Q: The target is a family 16 glycosyl hydrolase from Micrococcaceae: MRTSDRDPKYHPVLILWPNNNTSPNCAEIDYAEGTSDTSKIKFFLHYACSGSNFQTQRAQTIDTTQWHNYAVQWTPSGITGYIDGVPWFTDTDPAHQPTAGMHQTIQLDWFPDGTATKPSQMQVDWVRVYA

The starting nanobody, numbered sequentially, is: QVQLVESGGGLVQAGGSLRLSCAASGRTSSNNPMAWFRQAPGKEREFVAAVYRRGYTYYADSVKGRFTISRDNAKNTVFLQMNSLKPEDTAVYYCAALFGPFYSTLAEDYAYWGQGTQVTVSS

Predicted complex (target, then binder):
């Protein structure tokens, strides 16, 4: 995946989302998410439906205008996030693991704030899913 | 199942304020979009405001600057603070939940609905 020199209001997201739009722990794996800080990419793991302890996250400084391989491994032993084959996120807490089947989504989210938004692009070359 | 229960409606004079609450029960997440819609007599249900992933918000032009949507994830509750109320804000206000990783201003995209709370703004 890569982006143009995006407007900070456009957030690219690579997601594993629950197959039935919900799961017992409201699991969501955002294994590559751009935010308003265009110098970084984030990993978010959501694991609770309510309360203040509902997610964990990591940030990585990276040039998102270059092609990178963003990956996630989800196994019975835990979750590991990768950029270009290098691990950068790990969560092995059994309470944090998804309990339902999941599918991949690709999004470019727009968060308007009343200011002009410049044209922005997200490009994905390929997606591979291994069971 | 998800259940949504609105409260805080009532009668208020023009220029006044109300705060609506939507208590959600069941398996909702802070990343699921929650929205307020309203329906005046003889009109179609219209979008008012949404809160979605990372706490981002979106407003209909008719309420922007006057209404504020917020979410309390600890209580699984969404609020609509309505200031500078006008007679044209008179409607039944509905809370709705969209189960997906994206938001919408279209009522048909929302899976769960509350029963509504009446807001009446007198001139």
């Amino acid at each position: 995946m890569r982006t143009s020199d995006r407007d900070p209001k456009y957030h690219p997201v690579l997601i594993l989302w629950p197959n039935n739009n919900t799961s017992p722990n409201c699991a969501e794996i955002d294994y590559a998410e751009g935010t308003s800080d265009t110098s970084k990419i984030k990993f978010f793991l959501h694991y609770a439906c309510s309360g203040s302890n509902f997610q964990t996250q990591r940030a990585q400084t990276i040039d998102t205008t270059q092609w990178h391989n963003y990956a996630v491994q989800w196994t019975p032993s835990g979750i590991t996030g990768y950029i270009d084959g290098v691990p950068w996120f790990t969560d092995t807490d059994p309470a944090h693991q998804p309990t339902a089947g999941m599918h991949q989504t690709i999004q470019l989210d727009w968060f308007p704030d009343g200011t002009a938004t410049k044209p922005s692009q997200m490009q994905v070359d390929w997606v591979r899913v291994y069971a | 199942q998800v259940q949504l229960v609105e409260s805080g409606g009532g009668l208020v004079q023009a220029g006044g304020s109300l705060r609506l609450s939507c208590a959600a029960s069941g398996r909702t997440s802070s990343n699921n979009p929650m929205a307020w819609f309203r329906q005046a007599p003889g009109k179609e249900r219209e979008f008012v405001a949404a809160v979605y992933r990372r706490g981002y918000t979106y407003y209909a032009d008719s309420v922007k600057g006057r209404f504020t949507i917020s979410r309390d994830n600890a209580k699984n509750t969404v609020f609509l603070q309505m200031n500078s109320l006008k007679p044209e804000d008179t409607a039944v206000y509905y809370c709705a939940a969209l189960f997906g990783p994206f938001y919408s201003t279209l009522a048909e995209d929302y899976a769960y609905w509350g029963q509504g709370t009446q807001v009446t703004v007198s001139s």

A: All structures and binding effects here are computed, not measured.

Q: In the binder, N31 hydrogen-bonds to the target's E28 and H46, and Y56 packs against its H11 and F111. Does N31Y with Y56K help or hurt?

A: It is predicted to hurt, so the starting design remains the template. No reliable pose emerges, but tyrosine may be too bulky for asparagine's polar niche.

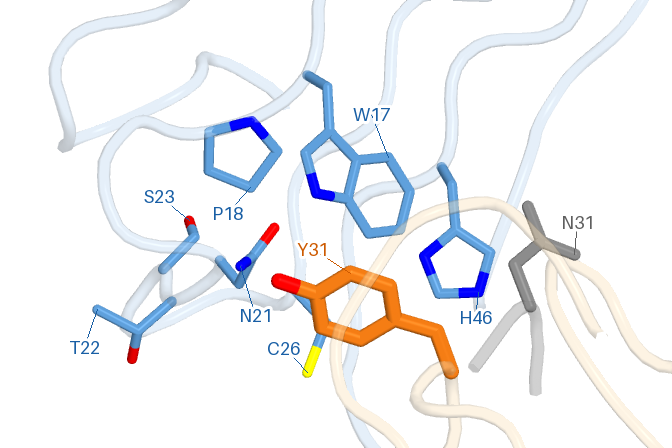
N31Y near target W17, C26 and H46, with the old side chain gray, the new one orange and target residues blue. Only one of the repeated predictions is pictured each time, with dashes for its possible hydrogen bonds; the discussion ignores those that don't recur across predictions.

Q: Binder S29 rests on target C26, and Y52 on target F111. Do S29F and Y52S improve complementarity?

A: No, predicted binding worsens sharply, and the placement is uncertain. Phenylalanine might crowd C26, while serine gives up an aromatic contact.

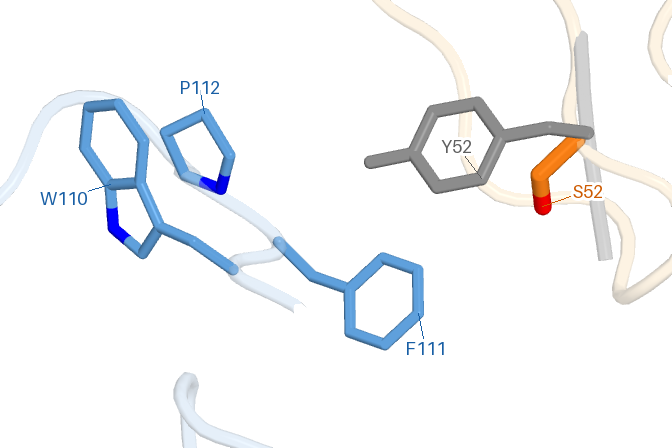
Y52S, laid onto the earlier pose, beside target W110, F111 and P112.

Q: Does a candidate with S29L and Y56S, replacing contacts with target C26 and with H11 and F111, retain less affinity than the template?

A: Yes, far less is predicted, with no dependable pose. Position 29 may lack room, or position 56 may need a ring.

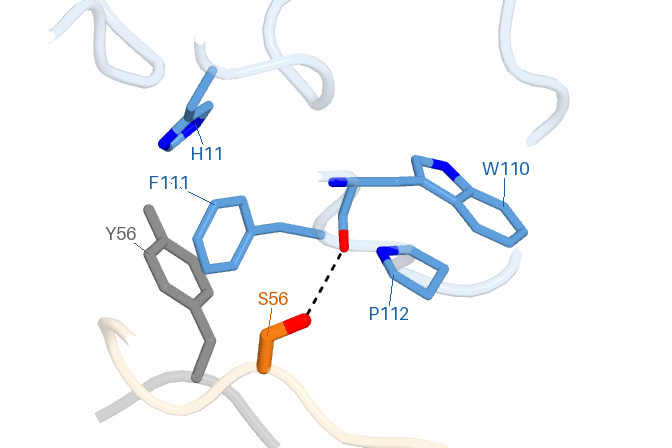
Y56S beside target H11 and F111.

Q: Binder S30 touches target F54. R53 forms salt bridges with target E28, D30, E33 and D109 and lies against V13 and F111. What's the verdict on S30D with R53L?

A: Unfavorable: much weaker predicted binding, with the pose unresolved. Removing a positive charge and adding a negative one probably suits this acidic site poorly.

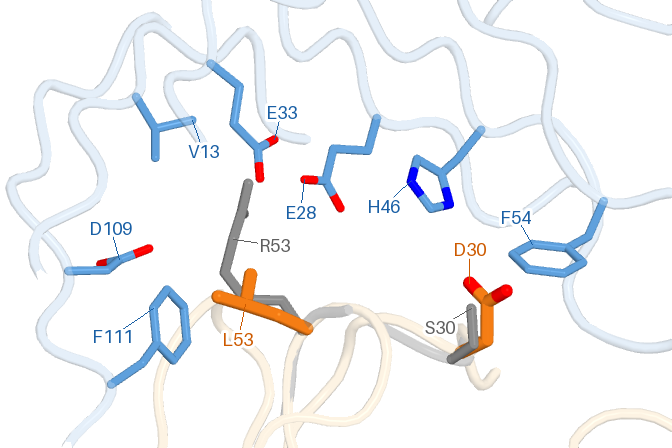
R53L and S30D, laid onto the earlier pose, near target E28, E33, F54 and D109.

Q: Binder P101 nestles against target I15, W17 and Q107, with a backbone hydrogen bond to Q107. Should I expect P101I, plus R53N at the acidic cluster, to boost binding?

A: No, expect a steep decline. The pose is unclear, but asparagine cannot form salt bridges, and losing proline may loosen CDR3.

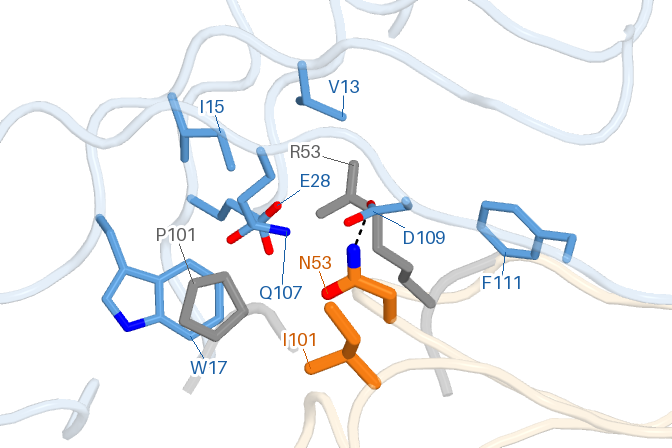
R53N and P101I near target W17, E28, Q107 and D109.

Q: Binder R27 touches target P24 and makes a backbone hydrogen bond with T22. Does R27D help or hurt, alongside P101F at the target's W17 patch?

A: It hurts badly in the prediction, leaving no trustworthy pose. Either the charge reversal or a large ring replacing compact proline could be responsible.

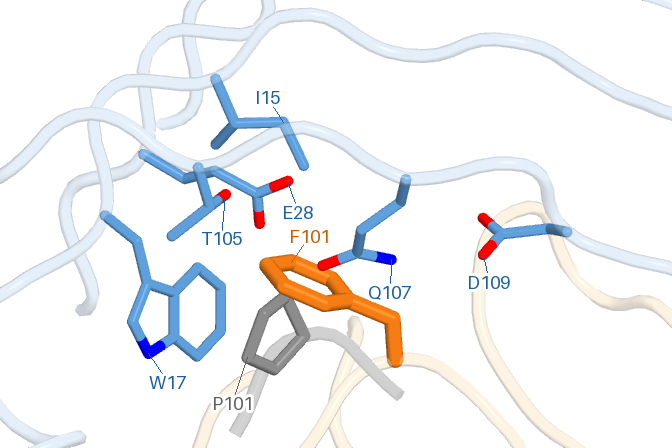
P101F beside target I15, W17 and Q107.

Q: Binder T28 grazes target C26 and C49. R54 pairs with target D30 and E33, hydrogen-bonds to H46 and Q55, and leans on F44. Do T28W and R54F improve complementarity?

A: No, modelled binding is far worse, with no settled placement. Phenylalanine cannot replace arginine's polar bonds, and tryptophan may add crowding.

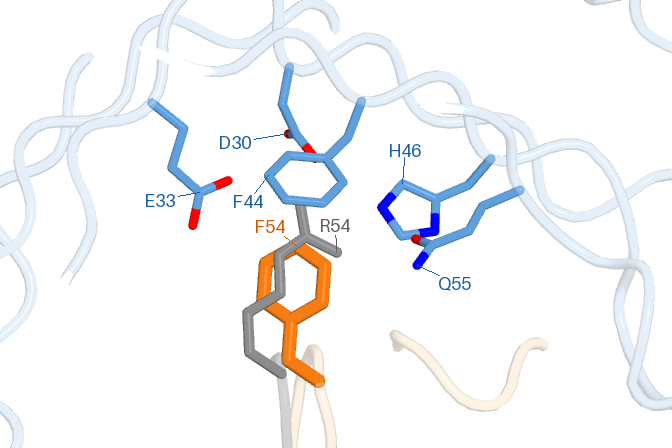
R54F among target D30, E33, F44, H46 and Q55.

Q: Does a candidate with R53G and Y56V, at the target's acidic cluster and its H11/F111 patch, retain less affinity?

A: Yes, much less is expected. No convincing pose is found, plausibly because both a charge and an aromatic surface disappear.

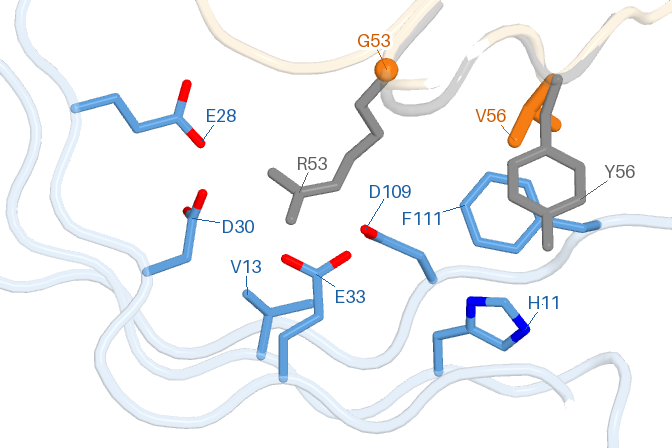
R53G and Y56V, laid onto the earlier pose, near target H11, E28, D30 and F111.

Q: Binder G100 only brushes target W17. What's the verdict on G100N with R53I at the salt-bridging position?

A: Unfavorable: far weaker computed binding and an uncertain pose. Isoleucine would leave the target's carboxylates uncompensated, though losing glycine's flexibility could also matter.

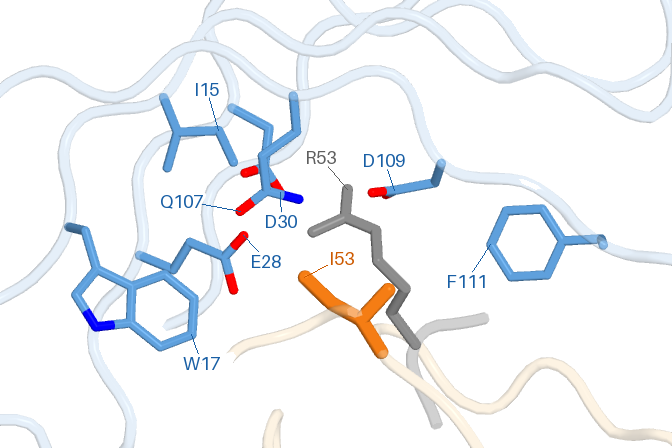
R53I near target E28, D30 and D109.

Q: Binder R27 contacts target T22 and P24, while Y103 hardly reaches target W110. Should I expect R27K with Y103Q to boost binding?

A: Yes, a boost is predicted, and this becomes the template. K27 keeps the P24 contact without the T22 bond, and Q103 settles against target D109 and F111. That new packing may outweigh the losses, which include R53's bridges to target E28 and D30 and F99's packing on target N21.

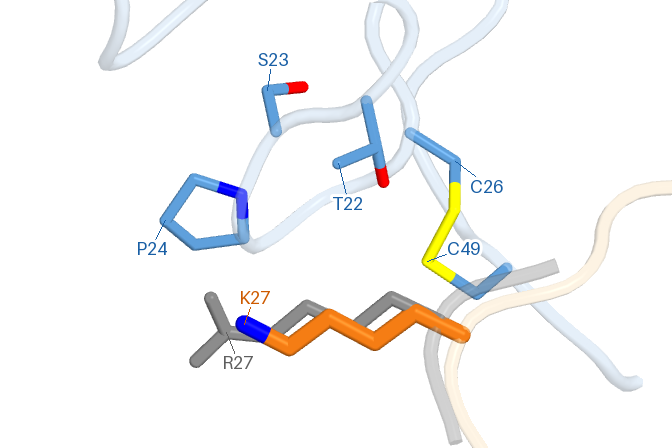
R27K beside target T22, P24 and C49.

Q: Binder T28 skims target C26, C49 and S50, and R53 now engages target E33, D109 and F111. Does T28A with R53H help or hurt?

A: It is predicted to hurt greatly, with no clear pose. Histidine, shorter and mostly neutral, is probably a poor stand-in for arginine.

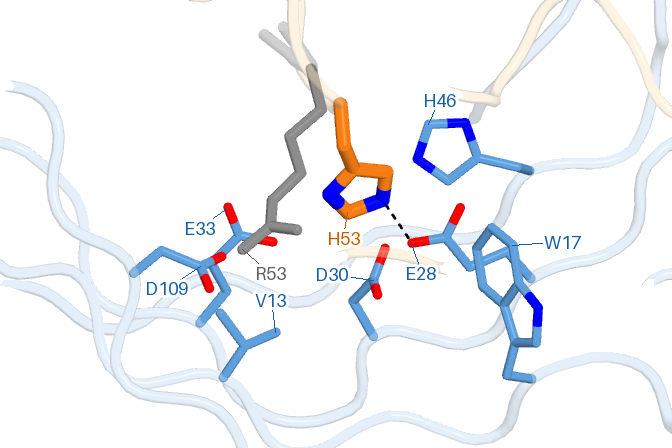
R53H near target E28, D30, E33 and D109.

Q: Binder Y56 lies against target H11 and F111, and F99 has a backbone hydrogen bond with target N21. Do Y56H and F99L improve complementarity?

A: Yes, predicted binding improves, and both enter the template. H56 keeps both contacts, while L99 packs against N21 in place of the bond. Binder S30 leaves target F54, but R53 regains its bridges to E28 and D30. The smaller side chains may let it seat better.

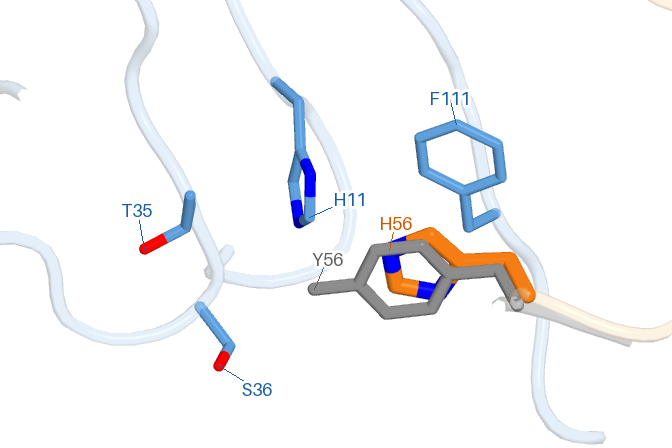
Y56H beside target H11 and F111.

Q: Binder S29 touches target C26, and R54 engages target D30, E33, F44 and Q55. Does the S29P, R54I candidate retain less affinity?

A: Yes, it is predicted to retain less. P29 makes no lasting contact, and I54 keeps only F44. Binder N31 gains packing on target W17, apparently too little to offset the lost polar bonds.

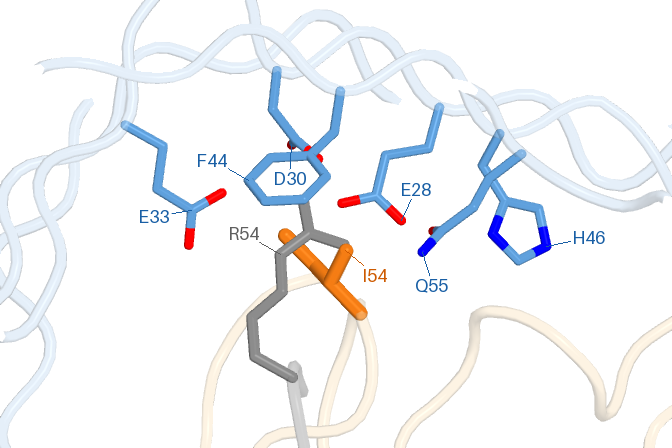
R54I near target D30, E33, F44 and Q55.

Q: Binder G26 grazes target C49, and T28 grazes C26 and C49. What's the verdict on G26V with T28D?

A: Unfavorable: much weaker predicted binding, in a shifted pose. V26 finds no stable partner, and D28 only skims target T22, S23 and P24. Binder N31 gains target C26, and R53 gains V13 and I15, but K27, S29 and Y52 lose their packing. The substitutions may reshape CDR1.

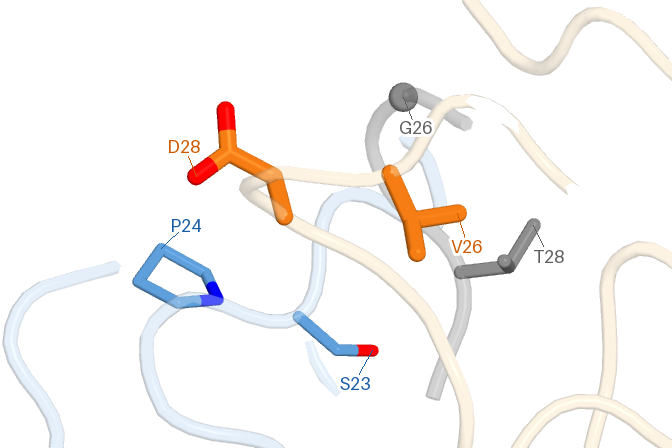
T28D and G26V near target S23 and P24, with the old binder laid onto the new pose.

Q: Binder H56 contacts target H11 and F111, while G100 brushes target W17 and N21. Should I expect H56Y with G100Y to boost binding?

A: No, expect a decline. Y56 keeps the same partners, Y100 packs against N21, K27 reaches target T22, and Q103 bonds to target W110's backbone. However, P101 loses its hydrogen bond to target Q107, suggesting that the added bulk disturbs CDR3.

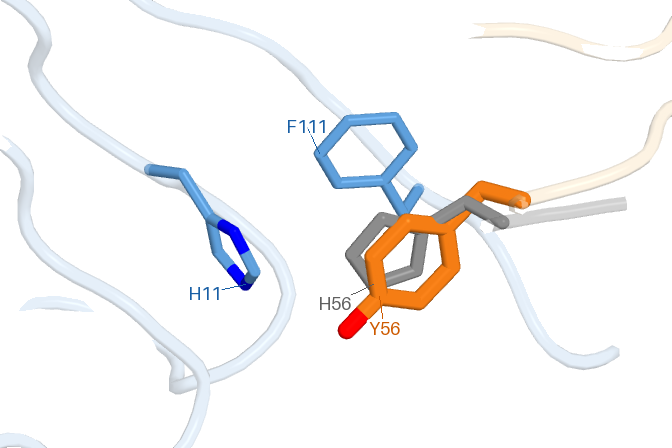
H56Y beside target H11 and F111.

Q: Binder T28 lightly touches target C26 and C49, and N32 barely meets target W17. Does T28I with N32M help or hurt?

A: It is predicted to help, and the template takes both. I28 stays peripheral, while M32 packs against W17, plausibly because flexible, nonpolar methionine suits the indole ring. Binder K27 and L99 gain target T22, and L99 makes a backbone bond with N21, although Y52 leaves target F111.

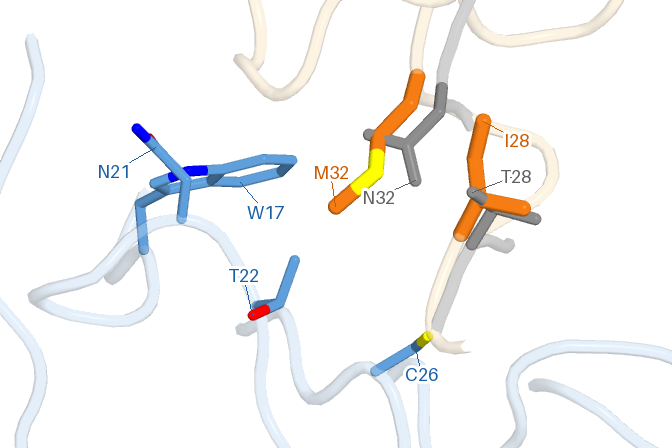
N32M and T28I near target W17, T22 and C26.

Q: Binder R53 bridges target E28, D30, E33 and D109 and touches F111, while L99 engages target N21 and T22. Do R53H and L99G improve complementarity?

A: No, predicted binding falls steeply, without a credible pose. Histidine probably cannot span the acidic cluster, and glycine removes leucine's packing surface.

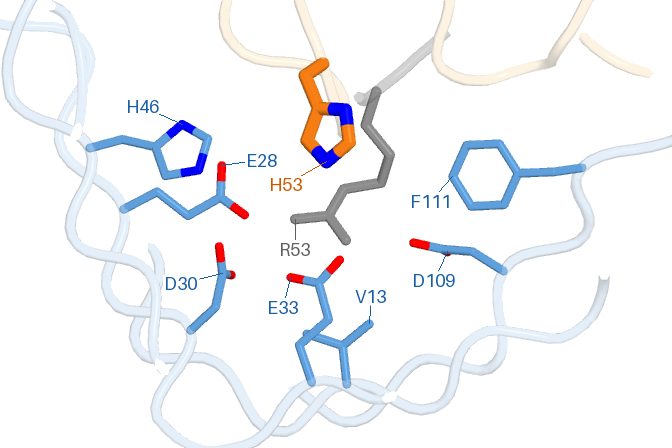
R53H among target E28, D30, E33 and D109.

Q: Which design comes out best overall?

A: The template carrying R27K, T28I, N32M, Y56H, F99L and Y103Q, whose predicted binding is far better than the start's, with a confidently modelled interface: QVQLVESGGGLVQAGGSLRLSCAASGKISSNMPMAWFRQAPGKEREFVAAVYRRGHTYYADSVKGRFTISRDNAKNTVFLQMNSLKPEDTAVYYCAALLGPFQSTLAEDYAYWGQGTQVTVSS

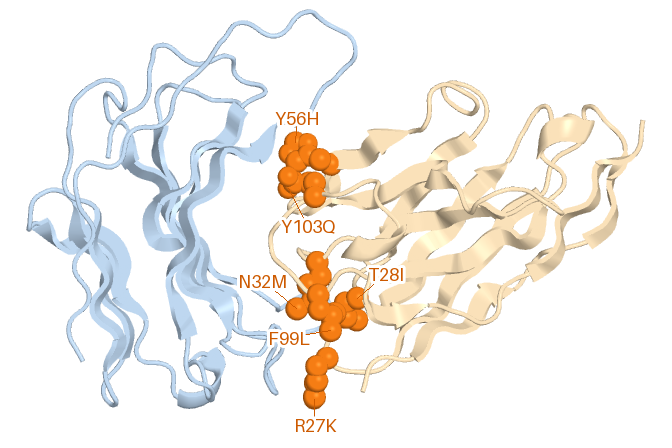
The final complex, with the target pale blue, the binder pale orange and side chains differing from the start as orange spheres.

Q: What does this target want from a binder?

A: The predictions favor long, positively charged side chains at binder positions 53 and 54, facing the target's acidic E28, D30, E33 and D109. They also favor a small polar N31 bonding to target E28 and H46, and compact P101 against target W17 and Q107.

Around that core, the best design places the binder's methionine 32 on target W17, histidine 56 and glutamine 103 on F111, leucine 99 by N21 and T22, and lysine 27 on P24. Binder Y58 packs against target P112, and N73 makes a backbone bond with target G51.

The predictions disfavor replacing either central arginine, adding acidic residues to CDR1, enlarging binder S29, G100 or P101, and removing the ring at position 56. Because every substitution comes paired with another, these single-position preferences remain inferences.